# Designing a nanobody against a prefoldin alpha subunit

A lone lysine stands out in this site on prefoldin subunit alpha from a Candidatus Lokiarchaeota archaeon. It is the only positively charged side chain on a helical surface lined with glutamates, amides and hydrophobic residues.

The target's sequence is: MDNSNPAQGTDPQALQNEYARIAVSLRQLEEQMNAIESQLGMISNNIEMYEIAKKTVENIKDLEEGAEVLFPIGDIVLAKAKILDPKNFIVNIGADISMEKDAQGAIAYLDKNIELLNNTIVQIQEEAKKVIQQIQMLEGRKNEIARSLGGPQVPSG

The starting binder is a 119-residue nanobody: QVQLVESGGGLVQPGGSLRLSCAASGSSALIFEMGWYRQAPGEQRESVASMTASTIANYADSVKGRFTISRDNAKNTVALQMNSLKPEDTAVYYCHAEAIRRYRLVDYWGQGTQVTVSS

Co-folded model of the target and the binder:
Amino acid sequence: MDNSNPAQGTDPQALQNEYARIAVSLRQLEEQMNAIESQLGMISNNIEMYEIAKKTVENIKDLEEGAEVLFPIGDIVLAKAKILDPKNFIVNIGADISMEKDAQGAIAYLDKNIELLNNTIVQIQEEAKKVIQQIQMLEGRKNEIARSLGGPQVPSG
Amino acid sequence: QVQLVESGGGLVQPGGSLRLSCAASGSSALIFEMGWYRQAPGEQRESVASMTASTIANYADSVKGRFTISRDNAKNTVALQMNSLKPEDTAVYYCHAEAIRRYRLVDYWGQGTQVTVSS
Repeated sequence: MDNSNPAQGTDPQALQNEYARIAVSLRQLEEQMNAIESQLGMISNNIEMYEIAKKTVENIKDLEEGAEVLFPIGDIVLAKAKILDPKNFIVNIGADISMEKDAQGAIAYLDKNIELLNNTIVQIQEEAKKVIQQIQMLEGRKNEIARSLGGPQVPSG
Repeated sequence: QVQLVESGGGLVQPGGSLRLSCAASGSSALIFEMGWYRQAPGEQRESVASMTASTIANYADSVKGRFTISRDNAKNTVALQMNSLKPEDTAVYYCHAEAIRRYRLVDYWGQGTQVTVSS
């Protein structure tokens, strides 16, 4: 029996059983893709926040001590404040630990984290391409089975 | 859904330079590859340059050494620096993106920008 020719010589009940197994596998792969897309979205949001932080540090470092700025309280309220020290920044490096850095040091730390996150995105995108290829292969096999069984019957999900 | 907006085309003399830019809507993490294609009158659309999410650039042989692709994942943009332009580079240049939609890789295209290299 040549298993590489799935429609040849195969009884219809076996084809229906394979069709059902493919439907389960497709749902599992779709759930995996939803998780991947959520993970990519979360990483992208972190990168955006680091880029905004970089721009803010770049803007502050050129201010004079005591310069007036607007401090946001939520989305729509601003308080007036003065910058005590525009040359040094407190950087949270994880686990409730913070370090003091000058503007160059703070920007370098942000750049390092952005680079690490971009590398993670590339790795996850490579995983996603493999899952998409599996989905496409299974959809192709499912369509072959449907044709062998006398035309498209569209099972819900 | 991804939308692509190109800019930077124009008329330039042989040996000159142009910089094309393209901005993509949507999350950059869902855009796997960005690049540029071109189509001269009466010819098929051909790949010019492409770049994966970070560092891997590919170039057509006819532009290697003269064109440089760059990508800014944070701004969701791709640019093509075109130097030492030749009349043979005259074409409509299209921004291209490969992105995920509904569990598939999908190709998205800009409307194109004309580049004309003529004395």

Numbering runs sequentially along each chain, without an antibody scheme, and all mutations are in the binder. Every structure and every effect on binding described here comes from computation rather than experiment. Each candidate is built from the best design so far and compared with it.

## CDR1 and the tip of CDR3

The binder's Ser27 hydrogen-bonds to the target's Ser44, and its Ser28 grazes Gln125. Its Tyr103 lies against the target's Glu30, Met33 and Asn34, hydrogen-bonding to Asn34. What does S27D/S28A/Y103F do?

It is predicted to be damaging, and no reliable pose emerges. Losing the tyrosine hydroxyl or adding a negative charge near an acidic site could be responsible, but the effects cannot be separated.

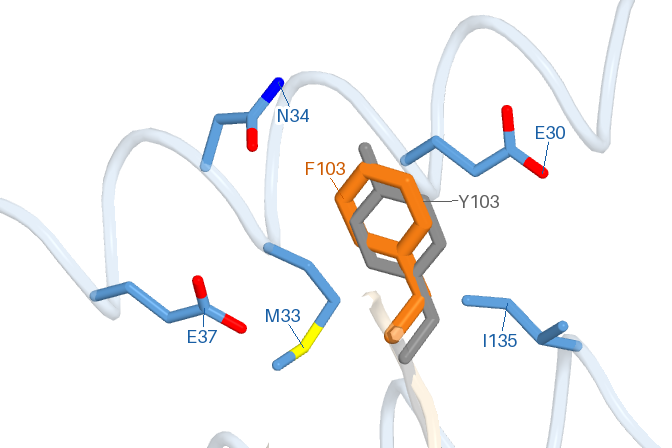
Y103F is shown near the target's Glu30, Met33 and Asn34, with the old side chain gray, the new one orange and target residues blue. Throughout, dashed lines are the polar contacts of just the one model drawn; some don't hold up in repeat predictions, and the text doesn't count them.

In the starting binder, Leu30 only brushes the target's Leu40, Phe32 rests on Gln125, Ala128 and Lys129, and Arg104 forms a salt bridge with Glu139. How does L30T/F32L/R104K fare?

This candidate is predicted to be advantageous, and all three mutations carry forward. The pose shifts. The binder's Thr30 now hydrogen-bonds to and packs against the target's Glu37, Leu32 holds Gln125 through packing and a backbone hydrogen bond, and Thr55 gains a hydrogen bond to Asn118. The binder's Lys104 makes little contact, while its Ser27 and Ala29 lose their partners. The new polar contacts may outweigh those losses, though no single mutation can take the credit.

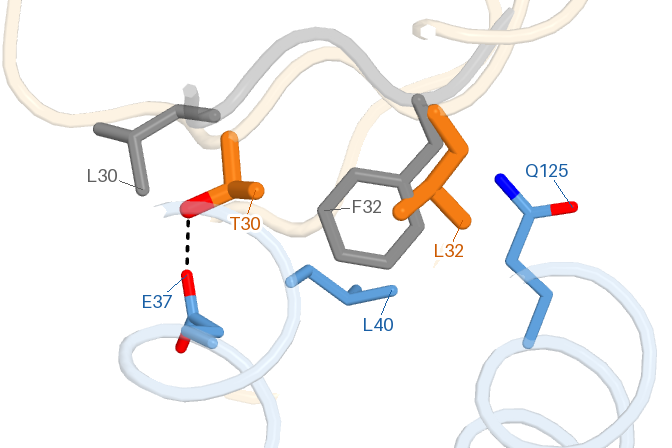
F32L and L30T are shown by the target's Glu37, Leu40 and Gln125, with the old binder laid onto the new pose.

## CDR2 and the flank of CDR3

Can T55N stand in for the hydrogen bond between the binder's Thr55 and the target's Asn118?

Here the swap is predicted to be severely damaging, leaving no dependable pose. Asparagine can also form hydrogen bonds, so the trouble may lie in how it fits the loop as currently built.

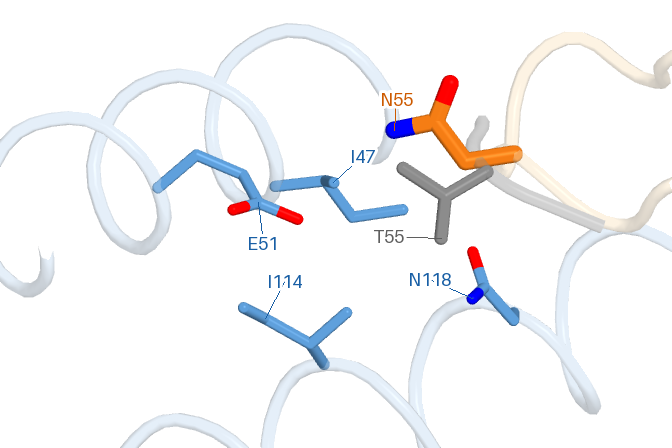
T55N is overlaid on the earlier pose near the target's Ile114 and Asn118.

The binder's Leu32 sits on the target's Gln125, Thr55 bonds to Asn118, and Lys104 skims Ile132 and Glu139. What follows from L32Y/T55D/K104L?

The set is predicted to be highly damaging, and the complex cannot be modelled with confidence. It makes the binder more negative against a glutamate-rich surface and restores a bulky ring at position 32, either of which might hurt.

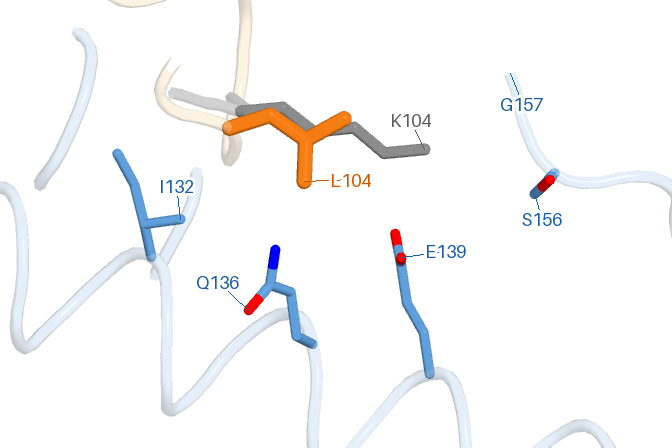
K104L is overlaid on the earlier pose beside the target's Ile132, Gln136 and Glu139.

The binder's Ile56 hardly reaches the target's Val122, while Tyr103 still covers Glu30, Met33 and Asn34. Where does I56L/Y103R lead?

The pair is predicted to be damaging. The binder's Leu56 packs against the target's Asn118, and Arg103 keeps contact with Glu30 and Asn34 but leaves Met33. The target's Glu37 also loses its hydrogen bond from the binder's Thr30 and its packing with Ile100. A flexible arginine may brace this region less well than a flat ring.

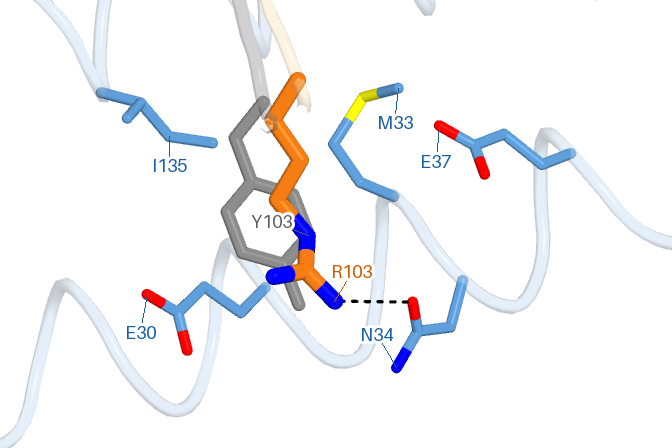
Y103R is shown among the target's Glu30, Met33, Asn34 and Glu37.

## Around the target's Met33 and Glu37

The binder's Ile100 nestles among the target's Met33, Glu37 and Ile132. Its Ser54 rests on Asn118, and its Lys104 remains peripheral. What happens with S54T/I100K/K104I?

The change is predicted to be very damaging, and no trustworthy pose is found. Despite the nearby glutamate, position 100 has largely hydrophobic surroundings, which might make a lysine costly. The other mutations could also contribute.

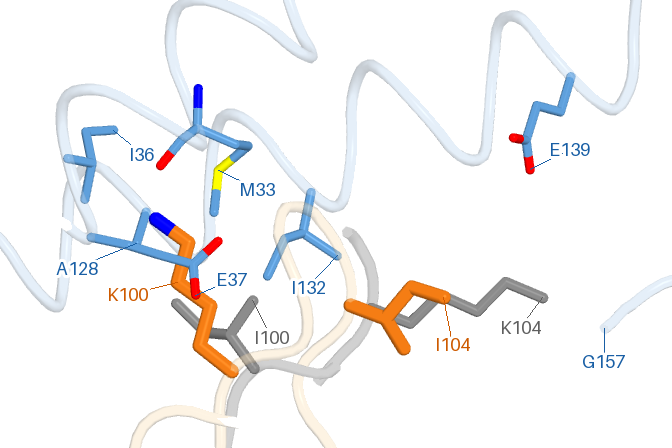
K104I and I100K are overlaid on the earlier pose near the target's Met33, Glu37, Ile132 and Glu139.

The binder's Glu98 forms a salt bridge with the target's lone lysine, Lys129, whereas its Arg102 has no lasting partner. What if E98S/I100M/R102G alters both, along with Ile100 and its packing on the target's Met33, Glu37 and Ile132?

This is predicted to be strongly damaging, with the binder's placement left uncertain. Serine cannot replace the charge pair, and methionine and glycine may loosen the loop.

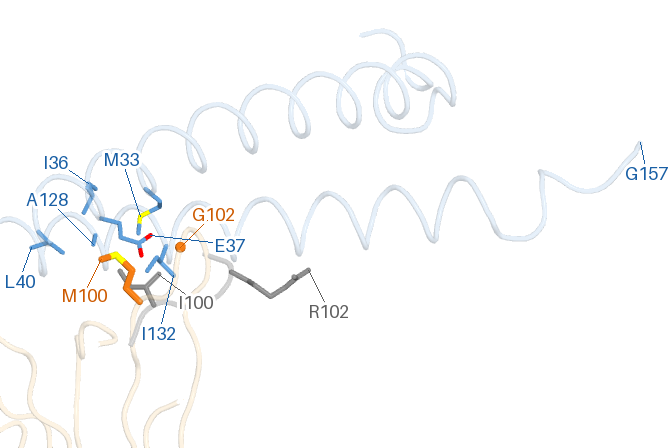
I100M and R102G are shown with the target's Met33, Glu37 and Ile132.

The binder's Thr30 bonds to the target's Glu37, while neither Ala53 nor Arg102 touches the target consistently. How does T30E/A53L/R102K compare?

It is predicted to be badly damaging and yields no credible complex. A glutamate facing the target's Glu37 would be expected to repel it, although the larger side chain at binder position 53 is another suspect.

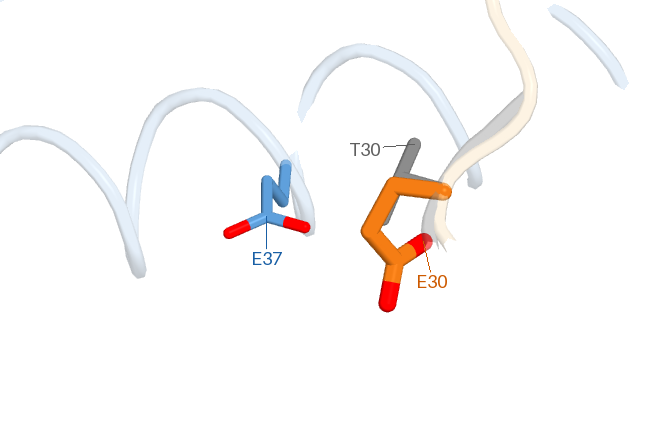
T30E is overlaid on the earlier pose next to the target's Glu37.

## CDR2 along the target's Asn118 to Gln125

The binder's Thr52 makes only glancing contact with the target's Gln125. What comes of T52V, which trades a hydroxyl for a methyl group?

This mutation is predicted to be highly advantageous and joins the best design so far. The binder's Val52 only brushes the target's Val122 and Gln125, but neighboring Ala53 now packs against Asn118. Such modest contacts do not explain the size of the gain. A nonpolar side chain of the same shape may help the loop settle against the helix.

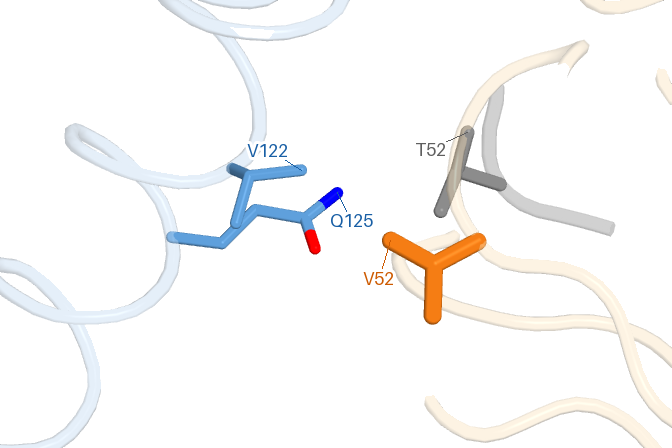
T52V is shown beside the target's Val122 and Gln125.

The binder's Ser54 now hydrogen-bonds to the target's Asn118 through both side chain and backbone, and Leu105 lies against Lys129 and Ile132. What is the effect of S54I/L105D?

The combination is predicted to be severely damaging, and no pose is convincing. Isoleucine lacks the serine's hydroxyl, and aspartate, though it could attract the target's lysine, offers little to Ile132. Either loss might be enough.

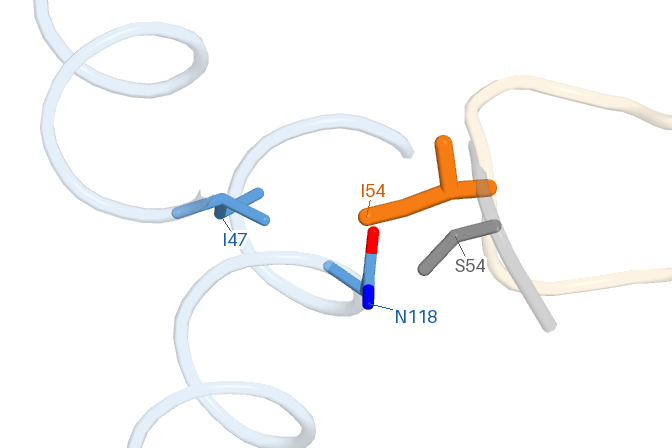
S54I is overlaid on the earlier pose near the target's Ile47 and Asn118.

## CDR3 across the target's helices

The binder's Thr30 and Ile100 both meet the target's Glu37, with Ile100 also touching Met33 and Ile132. The binder's Tyr103 now reaches Ile135 as well as Glu30, Met33 and Asn34. What does T30L/I100V/Y103R bring?

It is predicted to be very damaging, with no reliable arrangement of the chains. Removing a hydroxyl, shortening a packing side chain and replacing the ring probably weaken the same region together.

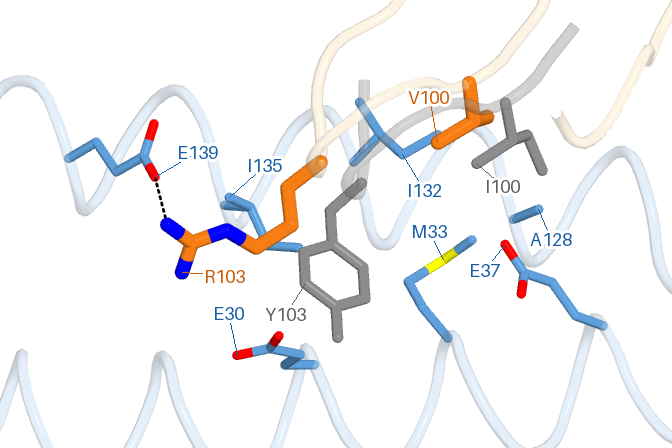
Y103R and I100V are shown among the target's Glu30, Met33, Glu37, Ile132 and Ile135.

How does L105F change the binder's packing on the target's Lys129 and Ile132?

Even alone, it is predicted to be highly damaging. Phenylalanine touches the same residues, but the binder's Glu98 loses its salt bridge to Lys129. Farther away, the binder's Ala53 loses its packing and Ser54 a hydrogen bond, both with the target's Asn118. The spot seems to suit leucine's size and shape, and a ring may nudge the binder out of register.

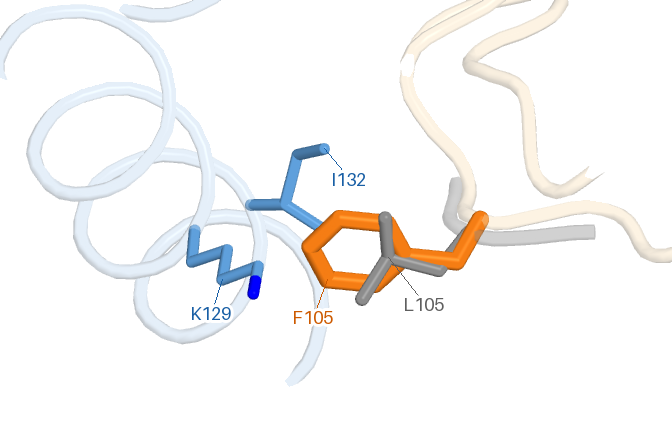
L105F is shown against the target's Lys129 and Ile132.

The binder's Tyr103 spans the target's Glu30, Met33, Asn34 and Ile135. What about Y103P?

Proline is predicted to be strongly damaging. It merely skims the target's Ile132, Ile135, Gln136 and Glu139. The binder's Arg102 steps in, pairing with Glu30 and packing on Met33, and its Leu32 reaches Lys129. However, the binder's Ile100 leaves the target's Glu37, and its Ala74 leaves Glu48. The rearranged loop apparently cannot make up for the tyrosine's broad ring and hydrogen bond.

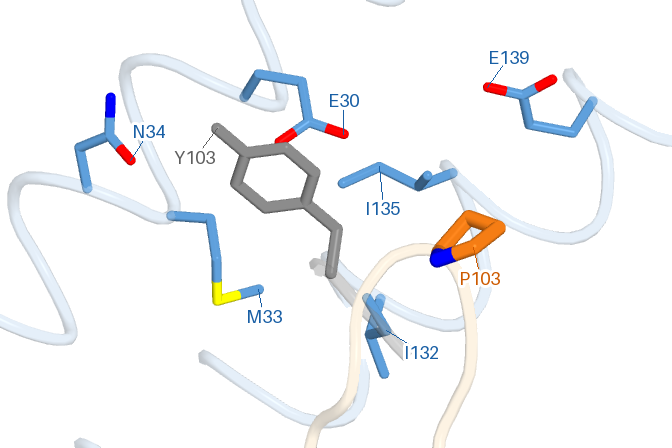
Y103P is shown with the target's Glu30, Met33, Asn34, Ile132 and Ile135.

The binder's Glu98 and Leu105 both engage the target's Lys129, with Leu105 also on Ile132 and Lys104 just grazing Ile132 and Glu139. How does E98V/K104I/L105Y turn out?

This candidate is predicted to be badly damaging, and its pose is unresolved. It removes the salt bridge and again puts a ring at binder position 105, both plausible causes.

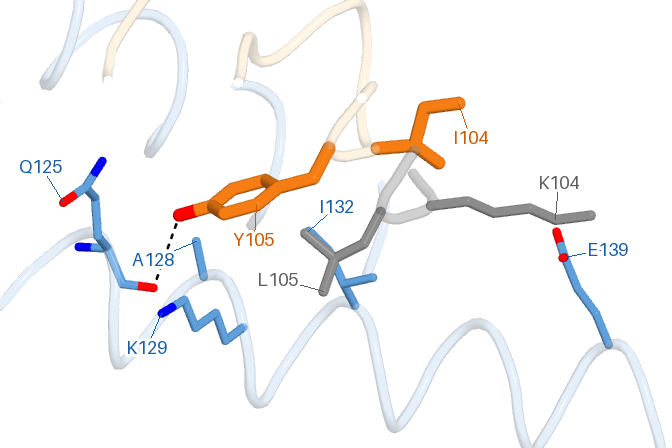
L105Y and K104I are shown near the target's Lys129, Ile132 and Glu139.

## The CDR2 turn at the target's Asn118

The binder's Ala53 sits against the target's Asn118, and Leu105 against Lys129 and Ile132. What results from A53L/L105S?

The pair is predicted to be severely damaging, with no well-defined complex. Leucine may crowd the CDR2 turn, while serine probably gives up hydrophobic packing in CDR3.

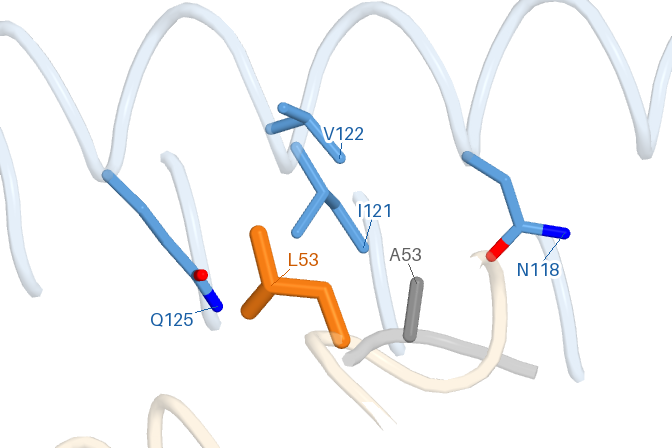
A53L is overlaid on the earlier pose near the target's Asn118, Ile121 and Val122.

With Ala53 packed on the target's Asn118, the binder's Thr55 now only brushes that residue. What does A53G/T55N do?

Together these mutations are predicted to be advantageous, and both are kept. The binder's Gly53 lightly touches the target's Asn118 and Ile121, Asn55 hydrogen-bonds to Asn118, and Ser54 gains a hydrogen bond to Glu51. T55N was predicted to be severely damaging earlier, so context matters: Gly53, Val52 or both may let the turn present the asparagine differently.

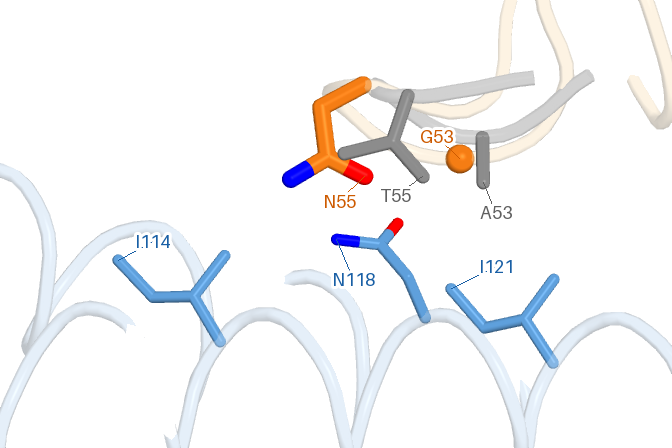
A53G and T55N are shown by the target's Ile114, Asn118 and Ile121.

The binder's Thr30 bonds to the target's Glu37 and Asn55 to Asn118, while Val52 lightly touches Asn118, Ile121, Val122 and Gln125. How does T30L/V52I/N55T fare?

It is predicted to be damaging despite added packing. The binder's Leu30 rests on the target's Glu37 and Leu40, Ile52 and Ile56 meet Val122, and Thr55 both bonds to and packs on Asn118. Yet the target's Glu37 loses its hydrogen bond and its contact with the binder's Ile100, which may cost more than the extra packing returns.

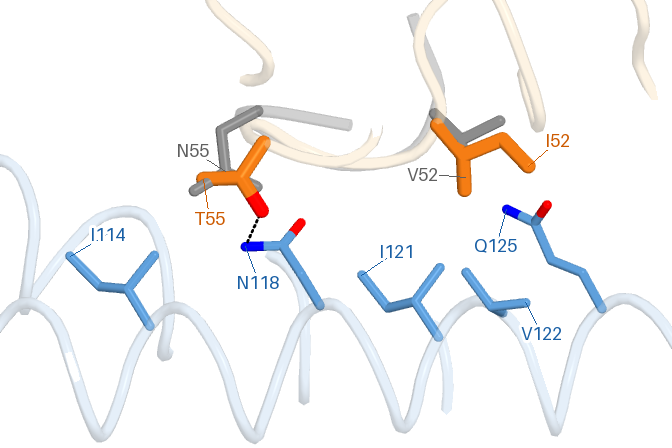
V52I and N55T are shown along the target's Asn118, Ile121, Val122 and Gln125.

## What this target asks of a binder

The best design overall carries L30T/F32L/T52V/A53G/T55N/R104K. It has a confidently modelled interface and is predicted to bind far better than the starting nanobody.

Its sequence is: QVQLVESGGGLVQPGGSLRLSCAASGSSATILEMGWYRQAPGEQRESVASMVGSNIANYADSVKGRFTISRDNAKNTVALQMNSLKPEDTAVYYCHAEAIRRYKLVDYWGQGTQVTVSS

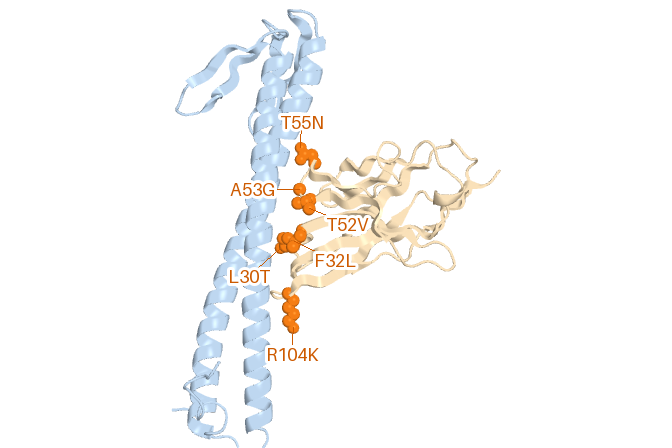
The whole final complex is shown with the target pale blue, the binder pale orange and side chains that differ from the start as orange spheres.

In CDR3, the predictions favor an acidic residue at position 98 to pair with the target's Lys129, and medium-sized aliphatic side chains at 100 and 105 to cover the target's Met33 and Ile132. At position 103 they favor tyrosine, whose ring spans the helices while it hydrogen-bonds to the target's Asn34.

In CDR1, they favor a small hydrogen-bond donor at 30, facing the target's Glu37, and leucine at 32 against its Gln125. In CDR2, they favor valine at 52 followed by a compact, polar turn of Gly53, Ser54 and Asn55, which engages the target's Asn118 and Glu51. The binder's Ile56 adds packing on Asn118, and its framework Lys75 hydrogen-bonds to the target's Asn45.

The clearest things to avoid are phenylalanine at binder position 105 and proline at 103, each predicted to be damaging alone, and asparagine at 55 without the accompanying changes in its loop. Evidence from combined mutations is less certain, but it argues against bulk at 53 or 54, charge at 100, an acid at 30 and removal of the acid at 98. Extra packing is not favored when it comes at the expense of the polar contacts with the target's Glu37, Asn118 and Lys129.